Scientist: The target is a glutaredoxin-like protein from Leuciscidae: MLLSSVFRRLCTSTQRPVLLLFTKDPCPLCDEAKAALEPYTHRVQLQEVDITLPENRVWFDRYRYHIPVFHLNGQFLMMHRVNATLLEKRLDEATTTGQ

The starting nanobody, numbered sequentially like the target, is: QVQLVESGGGLVQAGGSLRLSCAVSGRTLSDLAMGWFRQAPGKEREFVAGIMVVPDVTYVADSAKGRFTISRDNAKNSVYLQMDSLKPEDTALYYCAAVDLRYFDNFKASYKYGYWGQGTQVTVSS

Modelled complex:
């Protein structure tokens, strides 16, 4: 049992890229975007950033009129709605090149 | 006035480890995105790893993935690059850099970084 668990971890060489979702409550477009991301939950580590929190003031100032906004591995990716074609292209590139 | 001071460079044999430090003064890490870059003689400066505190995100270049780890200590206002399994190809002058999150686009865009340290030399002998 322990050897099986260790073997599985050693066989995975790449962590899933971090997908940041800049959001707030309420945000109907953000809710729609999260639903559109459901097929990708095994390919990304989704991390929500509530732009209304005090510590996130810089992201509130930048993104309050543009949410939902997405970054992949720190880099801006898309805004407003999920673009599945772009997301898949960038995820494929991140898997093969580490971008 | 933002200042970045790197330390921890030196000579190490292949397979060895080093830990680089970047002490930041003049600004809190939570306002910045931080990056490590390196430049070997005759080569262009290349991205190694990046980190931001808010949100908590790290990213490591392919050439260093699995070998290098970037981390931070908010209390010391410092960023670290742990370098393991070092290779002769890792020999370079390593720079710490920072950009205000207001202007941050991505970790790799060296031209966006407005603050740079003077660099610390890492030499890996075979």
């Amino acid at each position: 049992m322990l050897l099986s668990s260790v073997f599985r971890r050693l066989c995975t060489s790449t962590q899933r890229p971090v997908l940041l979702l800049f959001t707030k409550d309420p945000c109907p477009l953000c809710d729609e975007a999260k639903a559109a991301l459901e097929p990708y939950t095994h390919r990304v580590q989704l991390q929500e950033v509530d732009i209304t929190l005090p510590e996130n003031r810089v992201w509130f100032d930048r993104y309050r009129y543009h949410i939902p906004v997405f970054h992949l591995n720190g880099q801006f990716l898309m805004m407003h709605r999920v673009n599945a074609t772009l997301l898949e292209k960038r995820l494929d590139e991140a898997t093969t090149t580490g971008q | 006035q933002v200042q970045l001071v790197e330390s921890g460079g030196g000579l190490v044999q292949a397979g060895g480890s080093l830990r680089l430090s970047c002490a930041v003064s003049g600004r809190t890490l939570s306002d910045l995105a931080m990056g490590w870059f390196r430049q070997a003689p005759g080569k262009e400066r290349e991205f190694v790893a990046g980190i931001m505190v808010v949100p908590d995100v790290t990213y490591v270049a392919d050439s260093a993935k699995g070998r290098f780890t970037i981390s931070r200590d908010n209390a010391k206002n410092s960023v670290y690059l742990q370098m393991d399994s070092l290779k002769p190809e890792d020999t370079a002058l390593y720079y710490c850099a920072a950009v205000d999150l207001r202007y941050f686009d991505n970790f790799k865009a060296s031209y966006k970084y407005g603050y740079w340290g003077q660099g610390t030399q890492v030499t890996v002998s075979s």

Colleague: Every structure and binding effect here is computed, not measured.

Scientist: What does Arg102Leu/Tyr103Asp/Lys108Phe do in the binder's CDR3?

Colleague: It gives a predicted gain and becomes the working design. Arg102 only grazed the target's Val58 and Arg62, whereas Leu102 packs against Val58 and hydrogen-bonds to Arg62 through its backbone. Position 103 still just brushes Arg62. Lys108 hardly reached the target's Gln99, but Phe108 rests on its Asn73 and Gly74. The binder's Tyr59 also gains packing and a hydrogen bond at that glycine, and its Phe104 meets the target's His71. Replacing positive charges with nonpolar surface plausibly helps, though no edit can take sole credit.

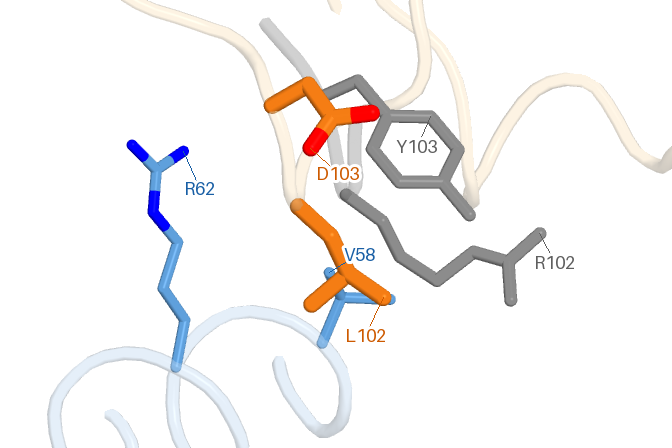
Arg102Leu and Tyr103Asp near the target's Val58 and Arg62, with old side chains gray, new ones orange and target residues blue. The close-ups each come from a single predicted structure, whose polar contacts are dashed; the text follows the consensus of the predictions, so the two can differ.

Scientist: What about Asn106Thr, also in CDR3?

Colleague: That is a large predicted loss. Asn106 lay against the target's Gln75. In a shifted pose, Thr106 hydrogen-bonds to the backbone of the target's Leu77 and packs against Met78 and Leu86, while the binder's Leu102 loses its bond to Arg62. The new contacts apparently don't repay the displacement.

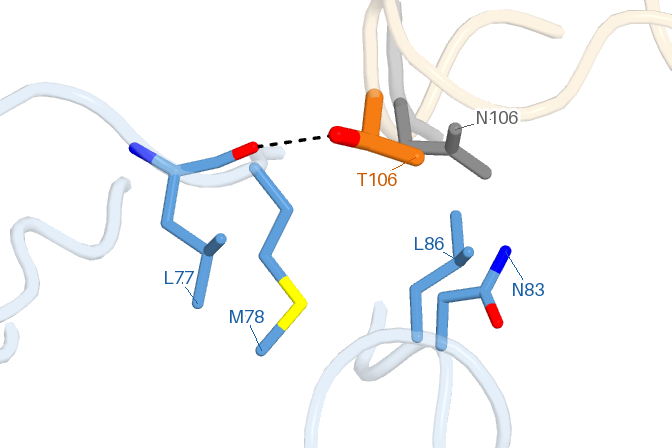
Asn106Thr by the target's Leu77, Met78 and Leu86, with the old binder overlaid on the new pose.

Scientist: And Pro55Gly, in CDR2?

Colleague: The predicted loss is large, with no reliable placement for the binder. Pro55 sat against the target's hydrophobic Leu20, Val49 and Trp59. Glycine probably gives up both that packing and proline's stiffening of the loop.

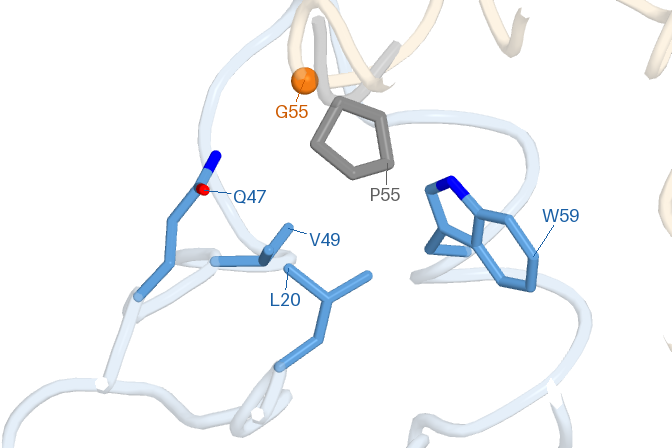
Pro55Gly near the target's Leu20, Val49 and Trp59, overlaid on the working design's pose.

Scientist: How does Phe107Tyr fare in CDR3?

Colleague: It brings a heavy predicted loss and an uncertain pose. Phe107 packed against the target's Gly74, with a hydrogen bond between their backbones. Tyrosine adds only a hydroxyl, which may lack room or a partner, but the contacts don't show why it matters so much.

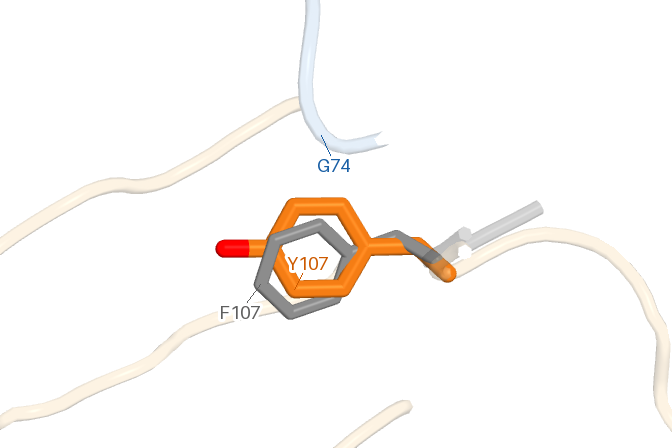
Phe107Tyr beside the target's Gly74.

Scientist: What happens with Pro55Phe?

Colleague: Another large predicted loss, again without a dependable pose. Phenylalanine is hydrophobic like the target's Leu20, Val49 and Trp59, but much bulkier than proline. Together with the glycine result, this suggests that proline's compact, rigid shape matters.

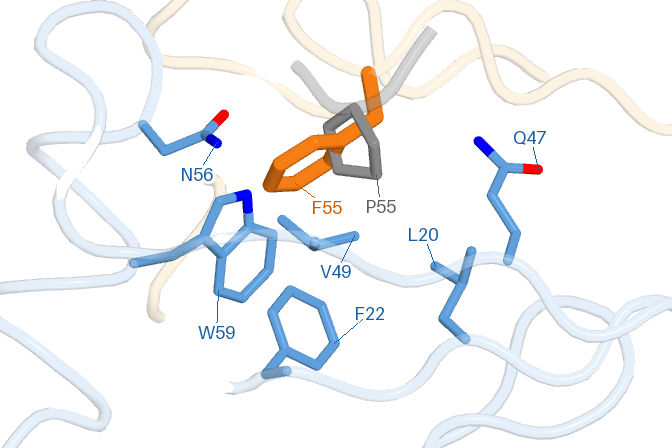
Pro55Phe near the target's Leu20, Phe22, Val49 and Trp59, overlaid on the working design's pose.

Scientist: Suppose the design has Val57Leu/Asp105Ser/Phe108Ala.

Colleague: Then the predicted loss is steep, and no convincing complex emerges. In CDR2, Val57 only skimmed the target's Leu20 and Gln47. In CDR3, Asp105 bonded backbone to backbone with the target's Phe76, and Phe108 covered Asn73 and Gly74. Removing that ring could be costly, but these edits can't be separated.

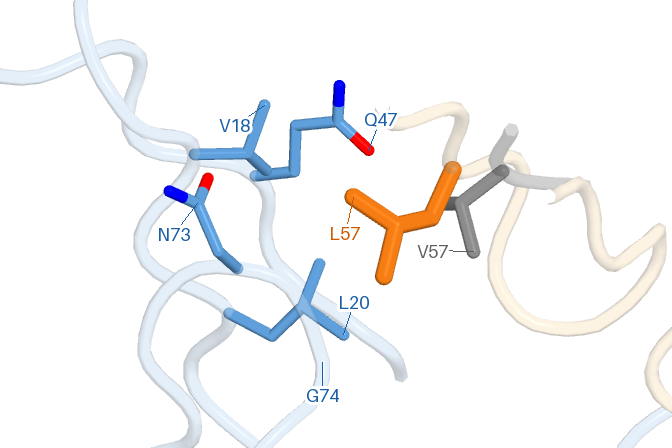
Val57Leu near the target's Val18, Leu20 and Gln47.

Scientist: What comes of Val54Asn/Val57Thr/Tyr59Asn, all in CDR2?

Colleague: A large predicted loss, with the pose unresolved. Val54 packed against the target's Asn56, its backbone hydrogen-bonding to Trp59. The binder's Tyr59 lay on Asn73 and Gly74 and bonded to the glycine's backbone. Asparagine lacks tyrosine's reach, and together the edits strip nonpolar surface from a loop facing a partly hydrophobic patch, which may explain it.

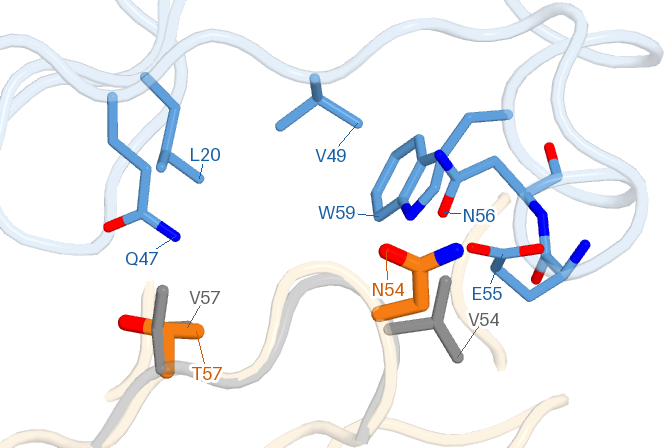
Val54Asn and Val57Thr near the target's Leu20, Asn56 and Trp59, overlaid on the working design's pose.

Scientist: And Phe104His/Phe107Asn/Phe108Asn in CDR3?

Colleague: This too is a major predicted loss, with no trustworthy pose. The phenylalanines covered the target's His71, Asn73 and Gly74, and the backbone of Phe104 bonded to Arg62. Smaller polar side chains probably can't replace that broad packing, though the share of each is unknown.

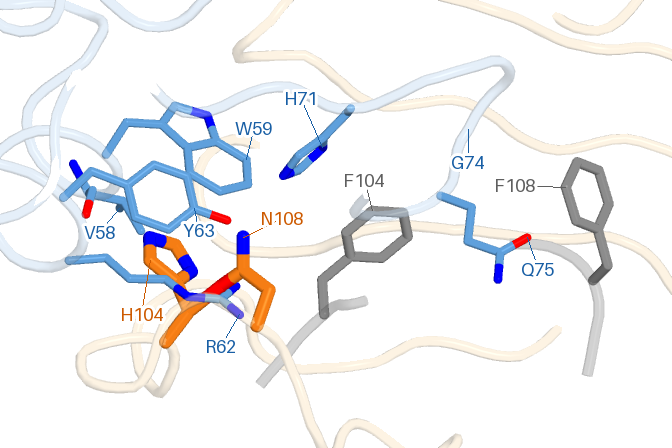
Phe104His and Phe108Asn near the target's Arg62, His71 and Gly74, overlaid on the working design's pose.

Scientist: What does Val54Asp do?

Colleague: It causes a large predicted loss and leaves the binder's position uncertain. Valine offered a nonpolar surface beside the target's Asn56 and Trp59. Aspartate is costly to shield from water, and the target's nearby Glu55 might repel it.

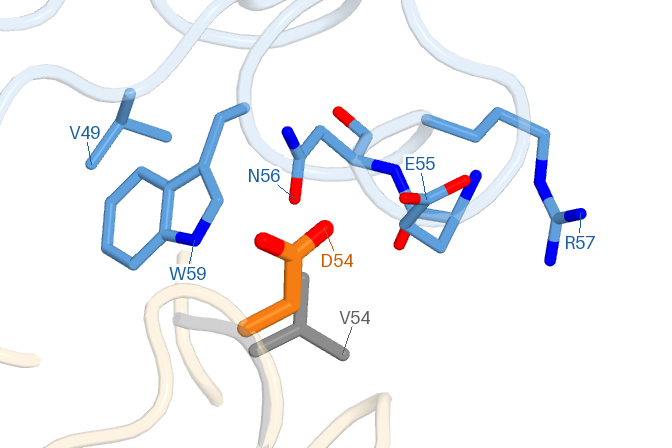
Val54Asp near the target's Glu55, Asn56 and Trp59, overlaid on the working design's pose.

Scientist: How about Phe108Gly?

Colleague: The design suffers a large predicted loss. Where Phe108 covered the target's Asn73 and Gly74, glycine makes no lasting contact. The binder's Tyr59 also loses its packing and hydrogen bond at Gly74, and its Met52 leaves the target's Trp59. The ring thus seems to support CDR2's contacts as well as its own.

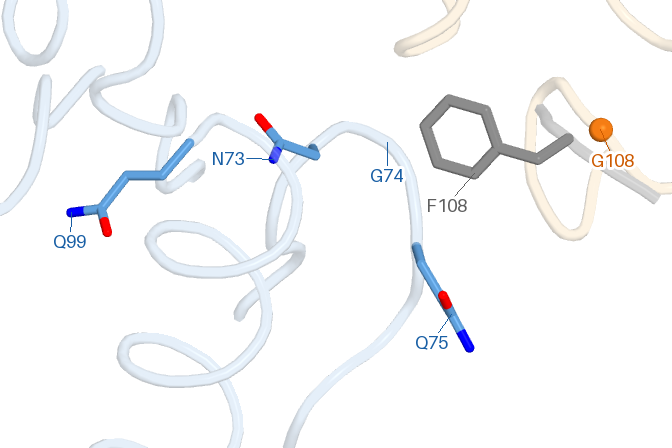
Phe108Gly beside the target's Asn73, Gly74 and Gln75.

Scientist: And Leu101Tyr, in CDR3?

Colleague: The result is a sharp predicted loss, without a credible pose. Leu101 nestled against Val58 and Trp59 on a target helix, its backbone bonding to Arg62. Tyrosine's longer, polar-tipped side chain may fit that hydrophobic spot poorly.

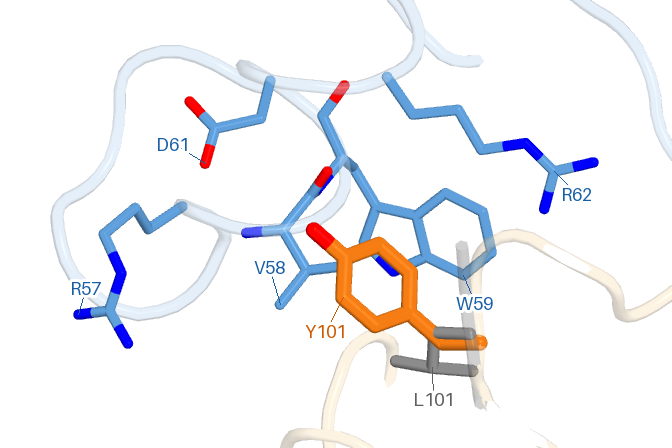
Leu101Tyr near the target's Val58, Trp59 and Arg62, overlaid on the working design's pose.

Scientist: What is the effect of Phe104Glu?

Colleague: A large predicted loss, and the pose becomes unreliable. Glutamate could in principle pair with the target's Arg62, but Phe104 bonded to that residue through its backbone, while packing against His71. A charge is probably a poor substitute for the ring.

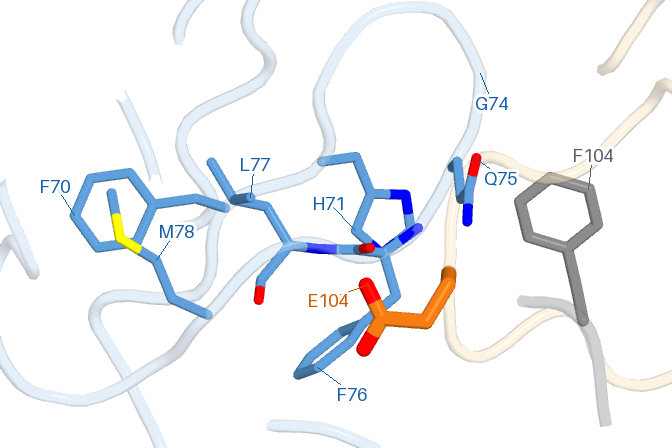
Phe104Glu near the target's His71, Gly74 and Phe76, overlaid on the working design's pose.

Scientist: And Phe104Leu?

Colleague: Here too the predicted loss is large. Leu104 keeps the backbone bond to the target's Arg62 but no longer packs against His71. The binder's Leu102 and Phe108 add contacts with Arg62 and Gln75 respectively, apparently without compensating. The site seems to need phenylalanine's flat shape as well as its hydrophobicity.

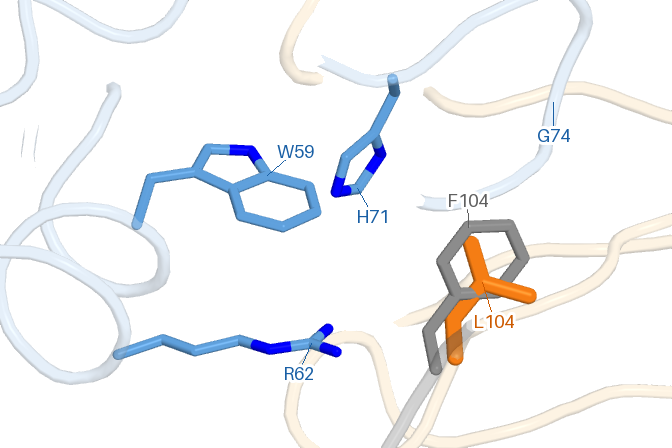
Phe104Leu near the target's Trp59, Arg62 and His71.

Scientist: Where does Asp105Met leave the design?

Colleague: At a large predicted loss, with no settled pose. Asp105 bonded to the target's Phe76 through the backbone, which methionine could also do, so the contacts don't explain this. Aspartate may help shape CDR3.

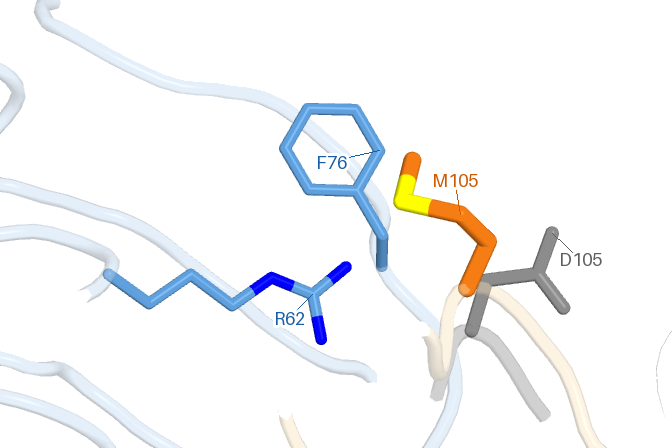
Asp105Met near the target's Arg62 and Phe76.

Scientist: What about Tyr111Ser, further along CDR3?

Colleague: It yields a predicted gain and is carried into the working design. Neither tyrosine nor serine holds a steady contact with the target, but the binder's Leu102 now packs against the target's Arg62. The effect looks indirect, perhaps because a smaller side chain lets the loop settle differently.

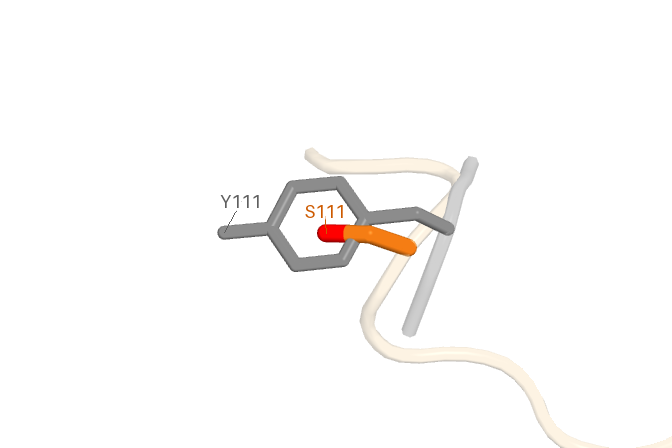
Tyr111Ser, with no target residue close enough to be drawn.

Scientist: How does Leu101Arg/Phe104Tyr/Phe107Glu compare with that working design?

Colleague: It shows a large predicted loss and cannot be placed with confidence. The original side chains packed against the target's Val58, Trp59, His71 and Gly74. Adding charges and a hydroxyl there likely spoils the nonpolar fit, though no single edit can be blamed.

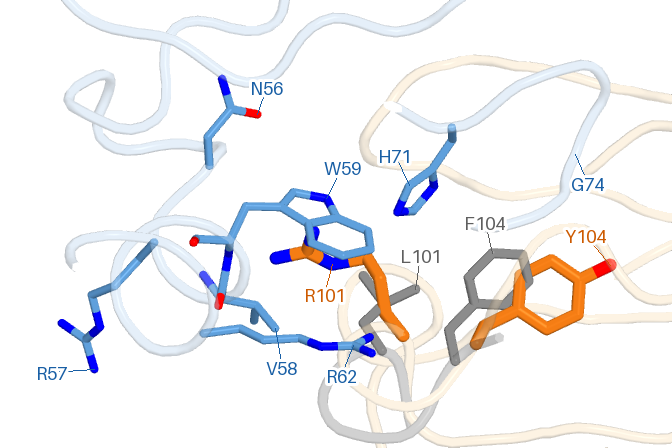
Leu101Arg and Phe104Tyr near the target's Val58, Trp59, Arg62 and His71, overlaid on the working design's pose.

Scientist: And Phe104Tyr/Asp105Tyr/Phe107Tyr?

Colleague: The predicted loss is severe, and the pose is in doubt. These positions made backbone bonds to the target's Arg62, Phe76 and Gly74 respectively, and extra bulk may disturb that arrangement. Phe107Tyr was already costly alone, so this says little about the other edits.

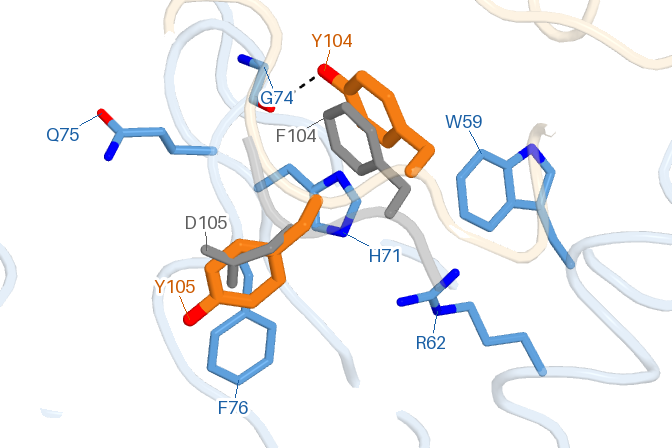
Phe104Tyr and Asp105Tyr near the target's Arg62, His71 and Phe76.

Scientist: What does Phe108Thr give?

Colleague: A large predicted loss. Threonine gives up the target's Asn73 and Gly74 and only brushes Gln75. The binder's Val57 gains packing against Leu20 and its Phe107 a backbone bond to Gln75, but its Tyr59 loses Gly74 and its Phe104 loses His71. As with glycine, removing the ring seems to loosen neighboring contacts.

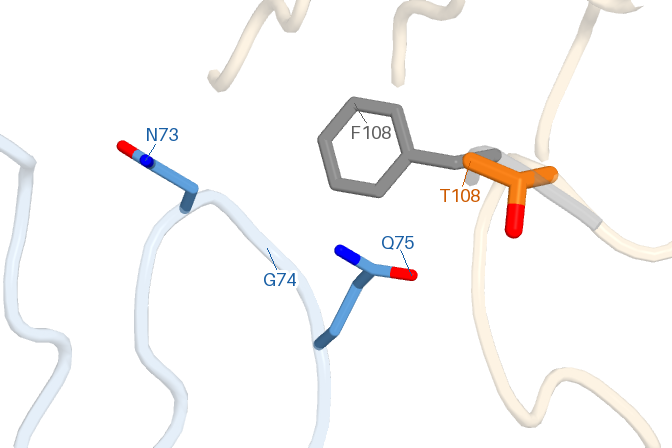
Phe108Thr beside the target's Asn73, Gly74 and Gln75.

Scientist: Which design is best overall?

Colleague: The one with Arg102Leu/Tyr103Asp/Lys108Phe/Tyr111Ser, a large predicted gain over the start, with a confidently modelled interface. Its sequence is: QVQLVESGGGLVQAGGSLRLSCAVSGRTLSDLAMGWFRQAPGKEREFVAGIMVVPDVTYVADSAKGRFTISRDNAKNSVYLQMDSLKPEDTALYYCAAVDLLDFDNFFASSKYGYWGQGTQVTVSS

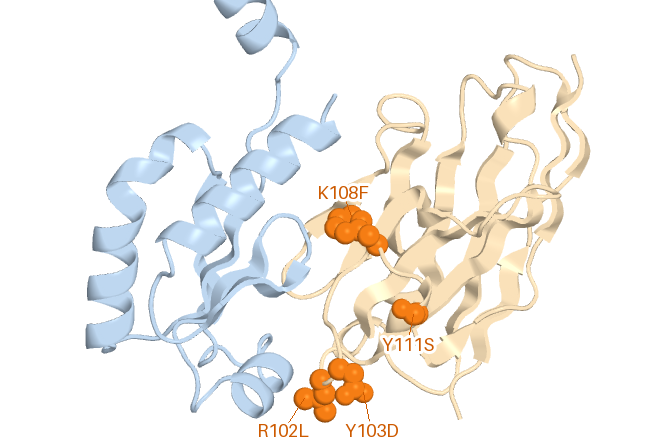
The final complex, with the target pale blue, the binder pale orange and side chains that differ from the start as orange spheres.

Scientist: So what does this target want from a binder?

Colleague: The predictions favor closely fitted, mostly nonpolar side chains supported by backbone hydrogen bonds. Around the target's Trp59, that means Met52, a small nonpolar Val54 and a rigid Pro55 from CDR2. From CDR3, leucines at 101 and 102 cover the target's Val58 and bond to Arg62. Across the target's His71 to Gly74, they favor binder phenylalanines at 104, 107 and 108, alongside Tyr59. The binder's Asp105 and Asn106 are best kept beside the target's Phe76 and Gln75, and serine is preferred to tyrosine at binder position 111, away from the contact surface.

On the binder, the predictions argue against charge at 54 or 104, extra bulk at 55, 101 or 107, and losing the ring at 55, 104 or 108. Even conservative edits can be costly, and new contacts are a poor bargain when they displace these.